Side-chain changes in a nanobody against a TRX family protein

The target was a TRX family protein from unclassified Caudoviricetes, possibly a single domain of it.

Target sequence: MNILKFSAQWCMPCKMMKPIFKEVSKDEKYKNIDFIEIDIEDENLIKKFNITPNDLCTKYSIRNIPTLIIVDDDLNEVGKMVGGADKNKITNFIDTTLNQKGE

Starting nanobody, numbered sequentially along the chain like the target: QVQLQESGGGLVQPGGSLRLSCAASGRSISDFNVSWFRQAPGKEREFVAVAMKNGDLTFYADSVQGRFTVSRDDAKNTVYLQMNSLKPEDTAVYYCAIKTGPGSDNGFDYWGQGTQVTVSS

Co-folded model of the target and the binder:
């Protein structure tokens, strides 16, 4: 499982959420989840998926940032959360999404 | 190697509308995301909106979401900012900008001269 955070350097809520996203990524509870920052203005391929941020935005219809998307290793969407969030909202999103899928 | 020129600013009453234009020359905007920023006196320059190069993707600052619409006309090499339901807090110099460098480390390379928008009764 992977969790993708769509962000940009000009997005203040994205910047506020960045340290929280990093803190959650270090929790032993989520050791089997890759936490990946996606800069929507980065034109380089994301090597793990061989896809650009722009194409990911199109694929998942990303219209607002920050947005969190949980995907399997084939990029199938498992869950989506739009908007800025505190730690509890992020962890509840992950836990609820993965419990529903038996992850 | 790209030049940007804003126009369409002016004085408007609260609740009014303005349409800003950003005309580019030197290179086609079809290769770039084009962003709008604004700066009020004594404040830092802040992001307003972006029209992504793949046509249908747009993003907005929370403070303008639902009131402002960014669009692009690549054939005219021009980006527009339609500003509706204007508030005194929208008073600023508005700039368009292009980021040409790769990755998140590069700032915006090309800026227009700015156009003043004043919202006052």
């Amino acid at each position: 499982m992977n969790i993708l955070k769509f962000s940009a350097q000009w997005c203040m809520p994205c910047k506020m959420m960045k340290p929280i996203f990093k803190e959650v990524s270090k929790d032993e509870k989520y050791k089997n989840i890759d936490f990946i920052e996606i800069d929507i203005e980065d034109e380089n391929l994301i090597k793990k998926f061989n896809i650009t941020p722009n194409d990911l935005c199109t694929k998942y219809s990303i219209r607002n940032i920050p947005t969190l998307i949980i995907v399997d290793d084939d990029l199938n969407e498992v869950g989506k959360m739009v908007g800025g969030a505190d730690k509890n909202k992020i962890t509840n999103f992950i836990d609820t999404t993965l419990n529903q899928k038996g992850e | 190697q790209v030049q940007l020129q804003e126009s369409g600013g002016g004085l408007v009453q609260p609740g009014g509308s303005l349409r800003l234009s950003c005309a580019a020359s030197g290179r086609s905007i079809s290769d770039f995301n084009v962003s709008w920023f604004r700066q009020a006196p004594g404040k830092e320059r802040e992001f307003v909106a972006v029209a992504m190069k793949n046509g249908d993707l747009t993003f907005y600052a929370d403070s303008v979401q639902g009131r402002f619409t960014v669009s692009r006309d690549d054939a005219k090499n021009t980006v527009y900012l339609q500003m509706n339901s204007l508030k005194p807090e929208d008073t600023a110099v508005y700039y368009c900008a292009i980021k040409t460098g790769p990755g998140s480390d590069n700032g915006f390379d090309y800026w227009g001269q700015g156009t003043q928008v004043t919202v006052s009764s």

All structures and binding effects here are model predictions, and experiments might show something different.

The first step, S35->Y/V50->E/D56->N, was predicted to be tolerated, with no real gain, and the starting design remained the reference. In CDR1, Y35 packed on target W10 and hydrogen-bonded to target E41, which serine had only grazed. In CDR2, E50 gave up valine's contact with W10 and put a negative charge near E41, while N56, like the aspartate before it, had no steady partner. The pose shifted, and gains and losses may have cancelled.

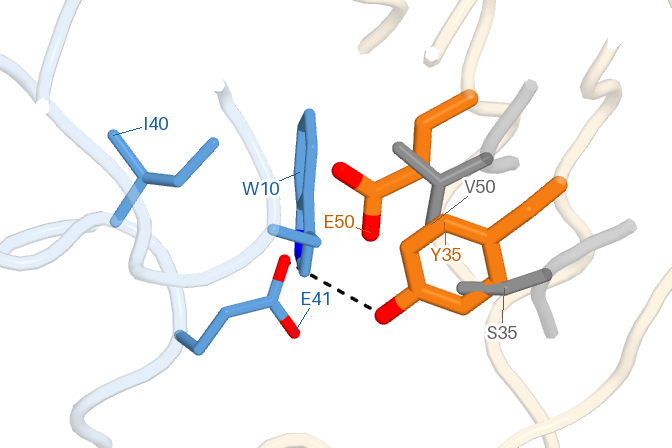
V50->E and S35->Y near target W10, I40 and E41, with old side chains in gray, new ones in orange and target residues in blue. Dashes in these pictures mark polar contacts in a single prediction; the text follows the consensus of the predictions, so the two can differ.

The CDR2 pair V50->P/N54->R was disfavored by the calculation. Binder V50 had rested on target W10, and binder N54 had hydrogen-bonded to target T58, but the variant could not be placed reliably on the target. Proline may have disturbed the backbone, or arginine may have been too long for the site.

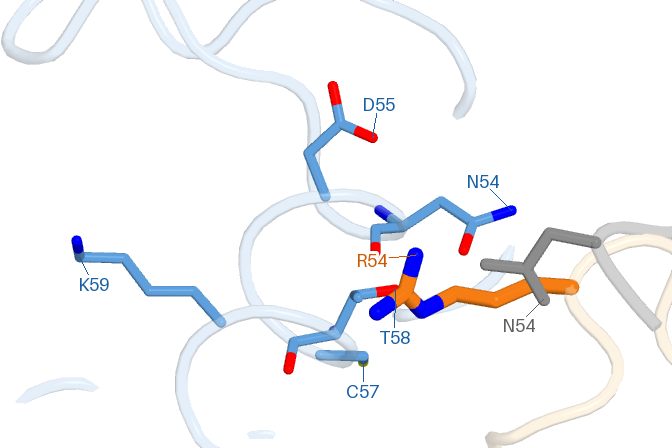
N54->R, with the variant laid onto the earlier design's pose, near target N54, D55, C57, T58 and K59.

G107->P/F108->Y, in CDR3, gave a better predicted binder and became the reference. Position 107 had no lasting target contact before or after, and Y108 only brushed target W10 and E41, whereas phenylalanine had packed on W10. The gains lay elsewhere: binder N33 formed a hydrogen bond and K99 a salt bridge with E41, and binder Q65 hydrogen-bonded to target N64. Proline restricts the backbone and may have organized the loop, though neither mutation was tested alone.

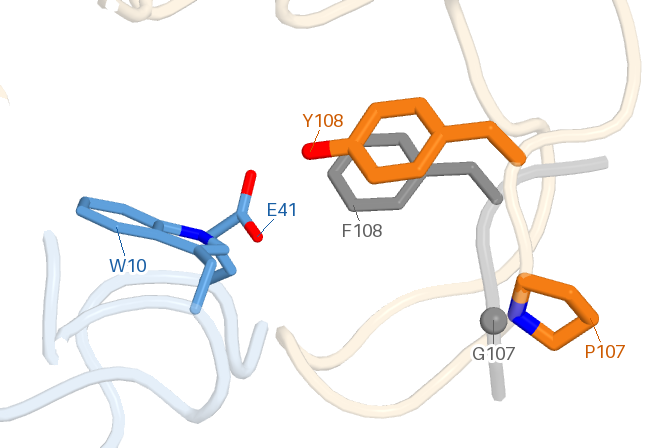
F108->Y and G107->P beside target W10 and E41.

L57->M, in CDR2, was expected to hurt. Both side chains packed against C57 on a target helix, so the contacts did not explain the difference.

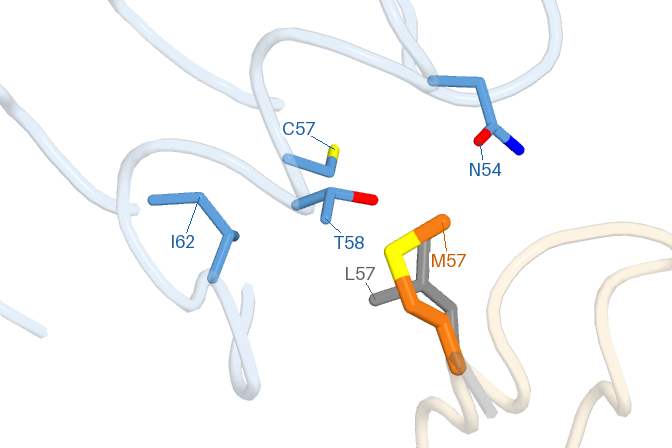
L57->M beside target N54, C57, T58 and I62.

The combination N54->K/L57->Y/D105->E was a poorer predicted binder than the reference. Binder K54 lay against target N54, which the asparagine had hardly reached. Y57 exchanged leucine's contact with target C57 for packing on target N54 and T58 and a hydrogen bond to T58. In CDR3, E105 kept the contact with target Q9 and avoided the aspartate's close approach to the like-charged target D39. These apparent gains came with the loss of binder Q65's bond to target N64 and binder P102's contact with target E43.

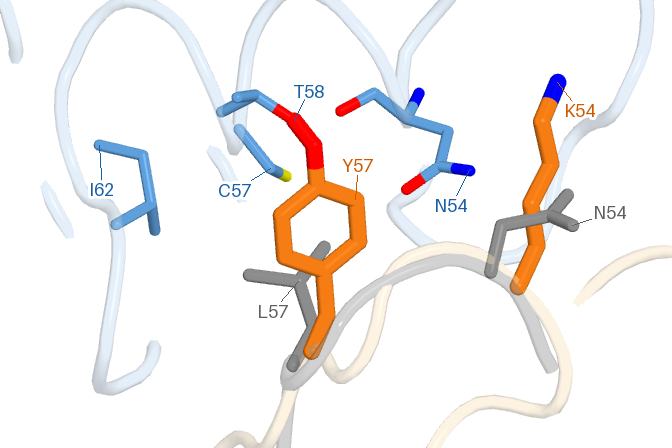
L57->Y and N54->K beside target N54, C57, T58 and I62.

F59->L, in CDR2, was predicted to be severely damaging. The phenylalanine had packed against target W10, I40 and the loop from I62 to I65. Leucine kept I62, R63 and N64 but no longer reached W10, I40 or I65, and binder V50 also lost its hold on W10. Hydrophobic character alone did not seem sufficient here. The broad, flat ring probably served to span nonpolar groups from separate target loops.

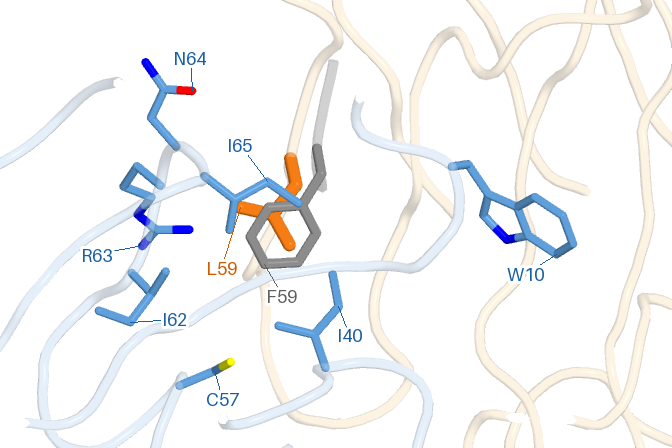
F59->L among target W10, I40, C57, I62, R63, N64 and I65.

With S104->D in CDR3, the nanobody was expected to be a weaker binder. Serine had fitted against target A8, Q9 and E41, hydrogen-bonding to the Q9 backbone and to D39. Aspartate replaced these interactions with a salt bridge to target K18, but it also sat near D39, and binder N33 lost its bond to E41. Repulsion between the carboxylates plausibly outweighed the new ion pair.

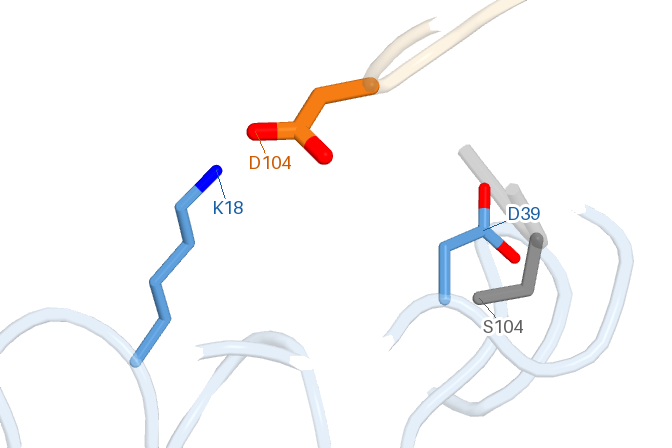
S104->D near target K18 and D39, with the old binder laid onto the new pose.

N33->K/V50->K/G103->K, with one mutation in each CDR, was strongly disfavored by the calculation, and no dependable binding mode emerged. Binder N33 had hydrogen-bonded to target E41, G103 had paired backbone to backbone with the same residue, and V50 had packed on target W10. Lysines might seem suited to this acidic neighborhood, but their length may have been incompatible with such close contacts.

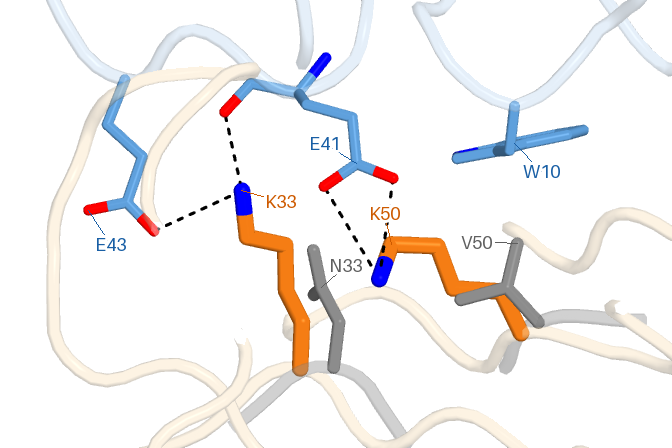
N33->K and V50->K near target W10, E41 and E43.

The next step, F59->M/D105->S, was expected to hurt. Binder M59 reached target I40, C57, I62 and R63 but lost the ring's contacts with W10, N64 and I65. S105 removed a negative charge near target D39, while keeping only a faint contact with Q9. As with leucine, a nonaromatic residue at 59 failed to bridge to W10, a likely contributor to the decline.

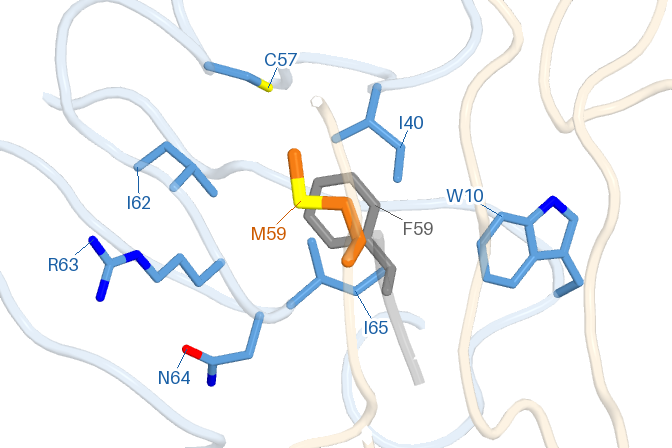
F59->M among target W10, I40, C57, I62, R63, N64 and I65.

M52->L/S104->W was predicted to be tolerated but no better, and it was not carried forward. In CDR2, L52 made only glancing contacts where methionine had packed on target E41. Binder W104 gave up serine's hydrogen bonds to target D39 and spread over target S7, A8, Q9, C14, K15 and K18, bonding to Q9 through its backbone. That broad contact may have offset losses elsewhere, including the bond from binder N33 to E41.

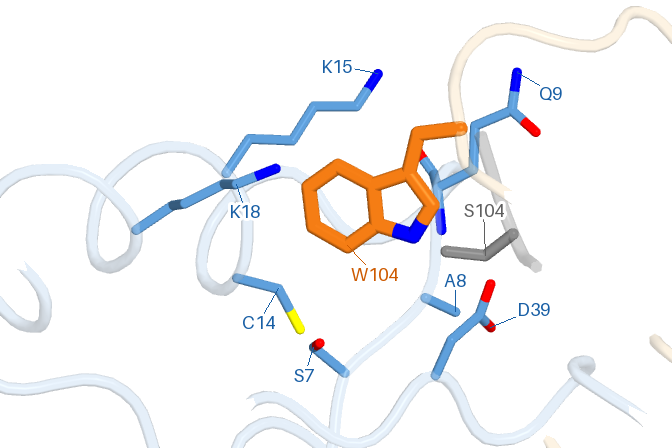
S104->W near target S7, A8, Q9, C14, K15, K18 and D39, with the old binder laid onto the new pose.

K53->R/F59->Q, both in CDR2, produced a much poorer predicted binder, whose position on the target was uncertain. Binder K53 had formed a salt bridge with target E43, and arginine at least preserved the charge. Glutamine put a polar amide where the ring had covered target W10, I40 and I62, making it the likelier cause, although the two effects were not separated.

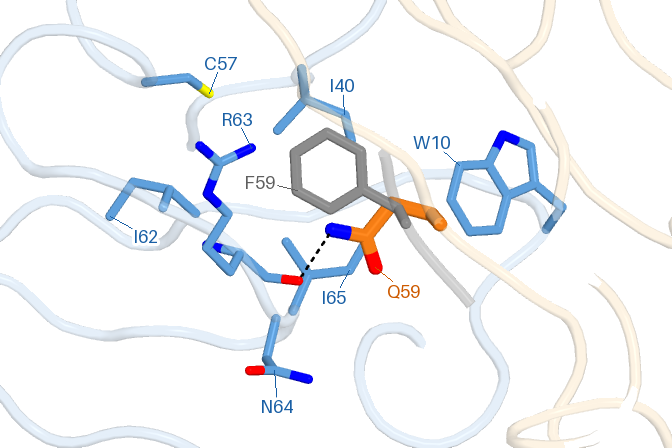
F59->Q among target W10, I40, C57, I62, R63, N64 and I65.

L57->K was disfavored by the calculation. The lysine kept the contact with target C57, added packing on target N54 and T58, and hydrogen-bonded to T58. However, binder F59 lost target I65, and in CDR3, P102 and G103 lost their contacts with target E43 and E41. The local gain may have been paid for by a poorer fit farther away.

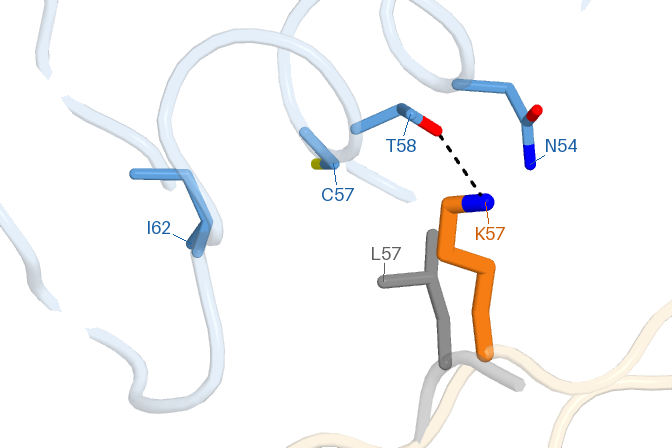
L57->K beside target N54, C57, T58 and I62.

T58->P/Y108->F was expected to yield a weaker binder. Binder position 58, in CDR2, only skimmed target R63 as either residue, and F108 regained its original packing on target W10. Meanwhile binder V50, L57 and F59 lost their respective contacts with target W10, C57 and I65. Proline may have distorted this stretch of CDR2, but the missing tyrosine hydroxyl could also have mattered.

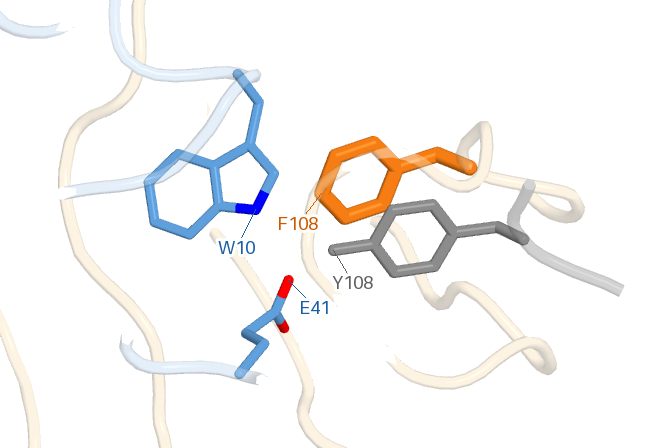
Y108->F beside target W10 and E41.

N106->G, in CDR3, was predicted to be advantageous, and the variant became the reference. Neither residue engaged the target steadily, and binder Q65, K99 and P102 actually lost interactions with target N64, E41 and E43. The contacts therefore offered no explanation. Glycine may have allowed an easier turn next to binder P107.

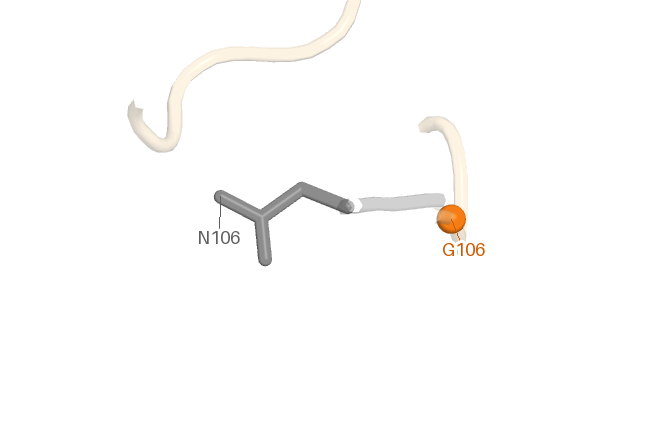
N106->G, with no target residue close enough to be drawn.

The calculation strongly disfavored K53->Y/T58->I/P102->V and gave no trustworthy pose for it. Binder T58 had been only lightly in touch with target R63, and P102 with target E41 and D42. Tyrosine at 53 could not replace the salt bridge to target E43, the most obvious chemical loss, though the other mutations may have altered loop shape.

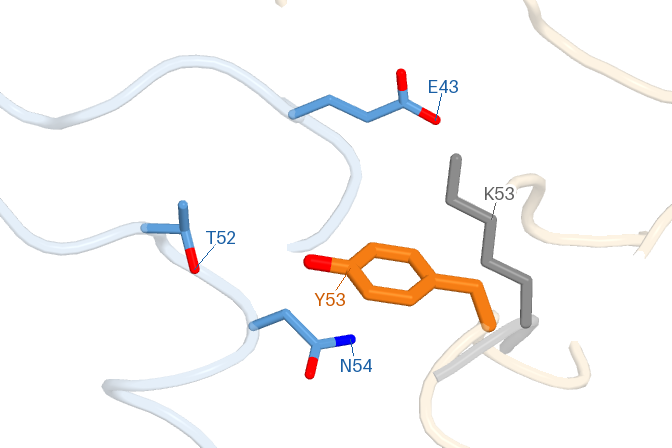
K53->Y near target E43, T52 and N54.

K53->D/F59->H/D105->S was expected to hurt greatly, and the complex could not be modelled with confidence. Aspartate reversed the charge facing target E43, histidine offered a smaller and more polar ring to the patch around target W10 and I62, and serine replaced a residue that had packed on target Q9. Either of the first two could plausibly have undone the interface.

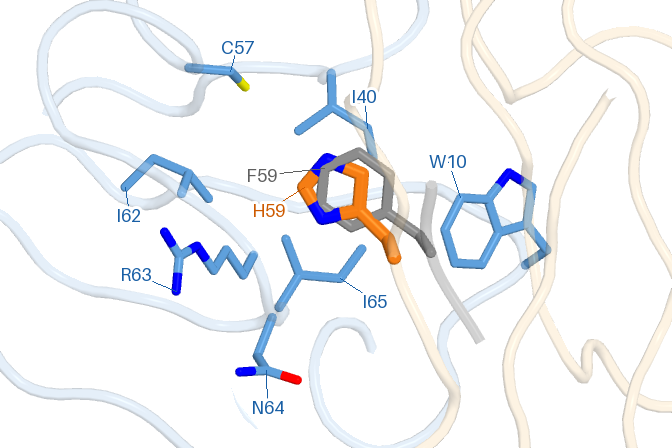
F59->H among target W10, I40, C57, I62, R63, N64 and I65.

The CDR3 pair S104->T/Y108->F was predicted to be highly damaging, leaving no well-defined pose. Threonine kept a hydroxyl but added a methyl group where serine had hydrogen-bonded to target Q9 and D39. Phenylalanine removed the hydroxyl from a ring at the fringe of target W10 and E41. Both changes were chemically modest, and this step could not show which mattered.

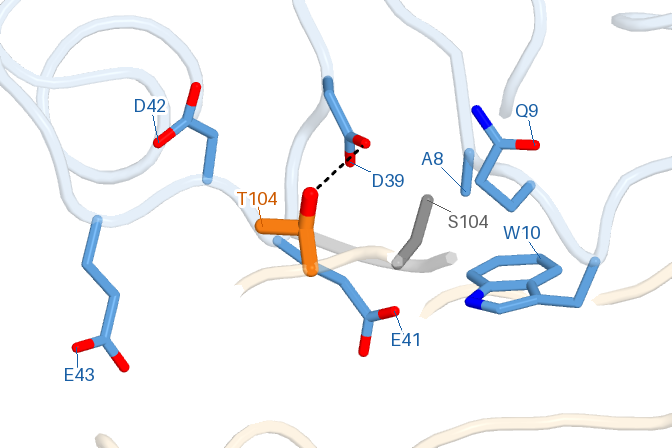
S104->T near target A8, Q9, W10, D39, E41, D42 and E43.

L57->R was expected to make little difference, so the reference was kept. Leucine by then made only loose contacts around the target helix, whereas arginine packed on target C57 and hydrogen-bonded to target N54 and T58. Those bonds may merely have repaid the cost of fixing a long, well-solvated side chain. Like lysine and tyrosine here, arginine reached T58 without a predicted benefit.

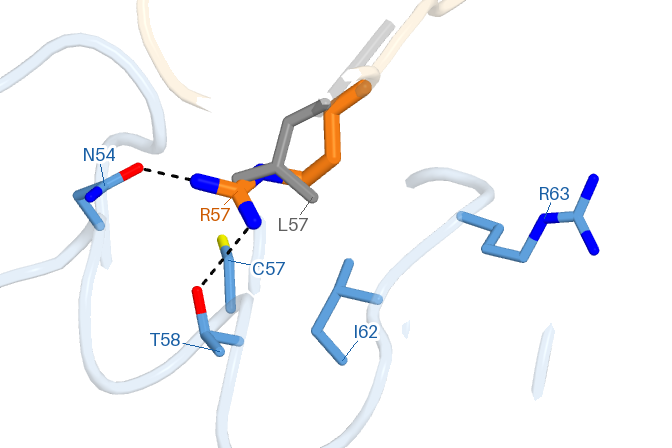
L57->R beside target N54, C57, T58, I62 and R63.

G55->S/G101->K/S104->T was favored by the calculation and became the reference. In CDR2, S55 came just within reach of target N54, while in CDR3, K101, like the glycine it replaced, had no steady partner. T104 lost serine's hydrogen bonds and only grazed target Q9. Binder P102 now packed on target E41 and E43, as G103 and D105 let go of E41 and Q9. CDR3 appeared to have resettled, perhaps helped by added positive charge near an acidic loop, though no single mutation could be credited. The result showed that threonine at 104 was acceptable in some contexts, so its earlier failure probably involved the pairing with Y108->F.

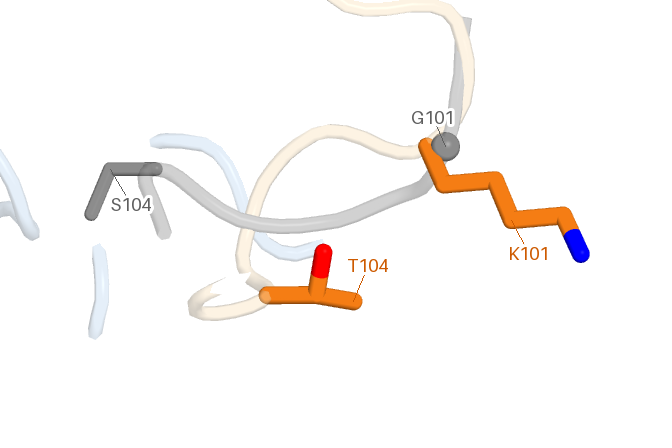
S104->T and G101->K, with the old binder laid onto the new pose and no target residue close enough to be drawn.

This design was the best overall, a far better predicted binder than the starting nanobody, with a confidently modelled interface. It carried G55->S/G101->K/S104->T/N106->G/G107->P/F108->Y.

Final sequence: QVQLQESGGGLVQPGGSLRLSCAASGRSISDFNVSWFRQAPGKEREFVAVAMKNSDLTFYADSVQGRFTVSRDDAKNTVYLQMNSLKPEDTAVYYCAIKTKPGTDGPYDYWGQGTQVTVSS

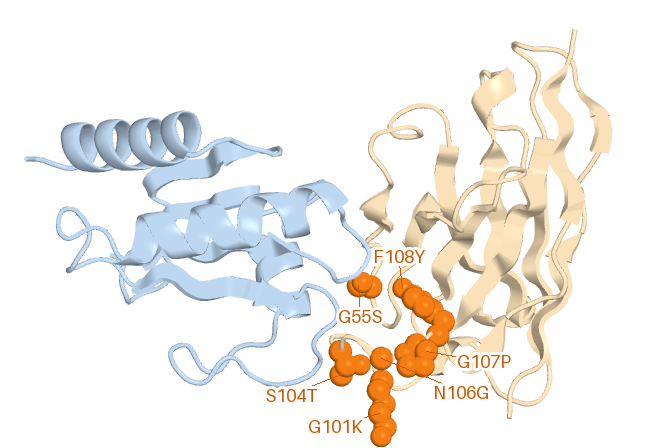
The whole final complex, with the target in pale blue, the binder in pale orange and the side chains that differ from the start as orange spheres.

For this target, the predictions favored a large, nonpolar aromatic ring at binder position 59, spanning target W10, I40, I62, R63 and I65, with framework F47 also resting on W10. Every variant that replaced F59 fared worse. The acidic target loop was met by a hydrogen-bonding N33 and a flexible, nonpolar M52 at E41, a positive K53 at E43, and P102 against both glutamates. Designs that replaced K53 all did badly, although each had other mutations. At the periphery, binder Q65 hydrogen-bonded to target N64, and L57 lay against target N54 and C57, where only arginine matched it.

The calculation argued against smaller or more polar residues at 59, aspartate at 104 near target D39, and the combinations that put proline in CDR2, crowded lysines around E41 and W10, or returned Y108 to phenylalanine. Extra hydrogen bonds or packing did not by themselves improve predicted binding. The favored changes lay mostly in CDR3, at residues that ended with little direct target contact, which suggests keeping the aromatic anchor and the polar pairings intact while adjusting the shape of the neighboring loop.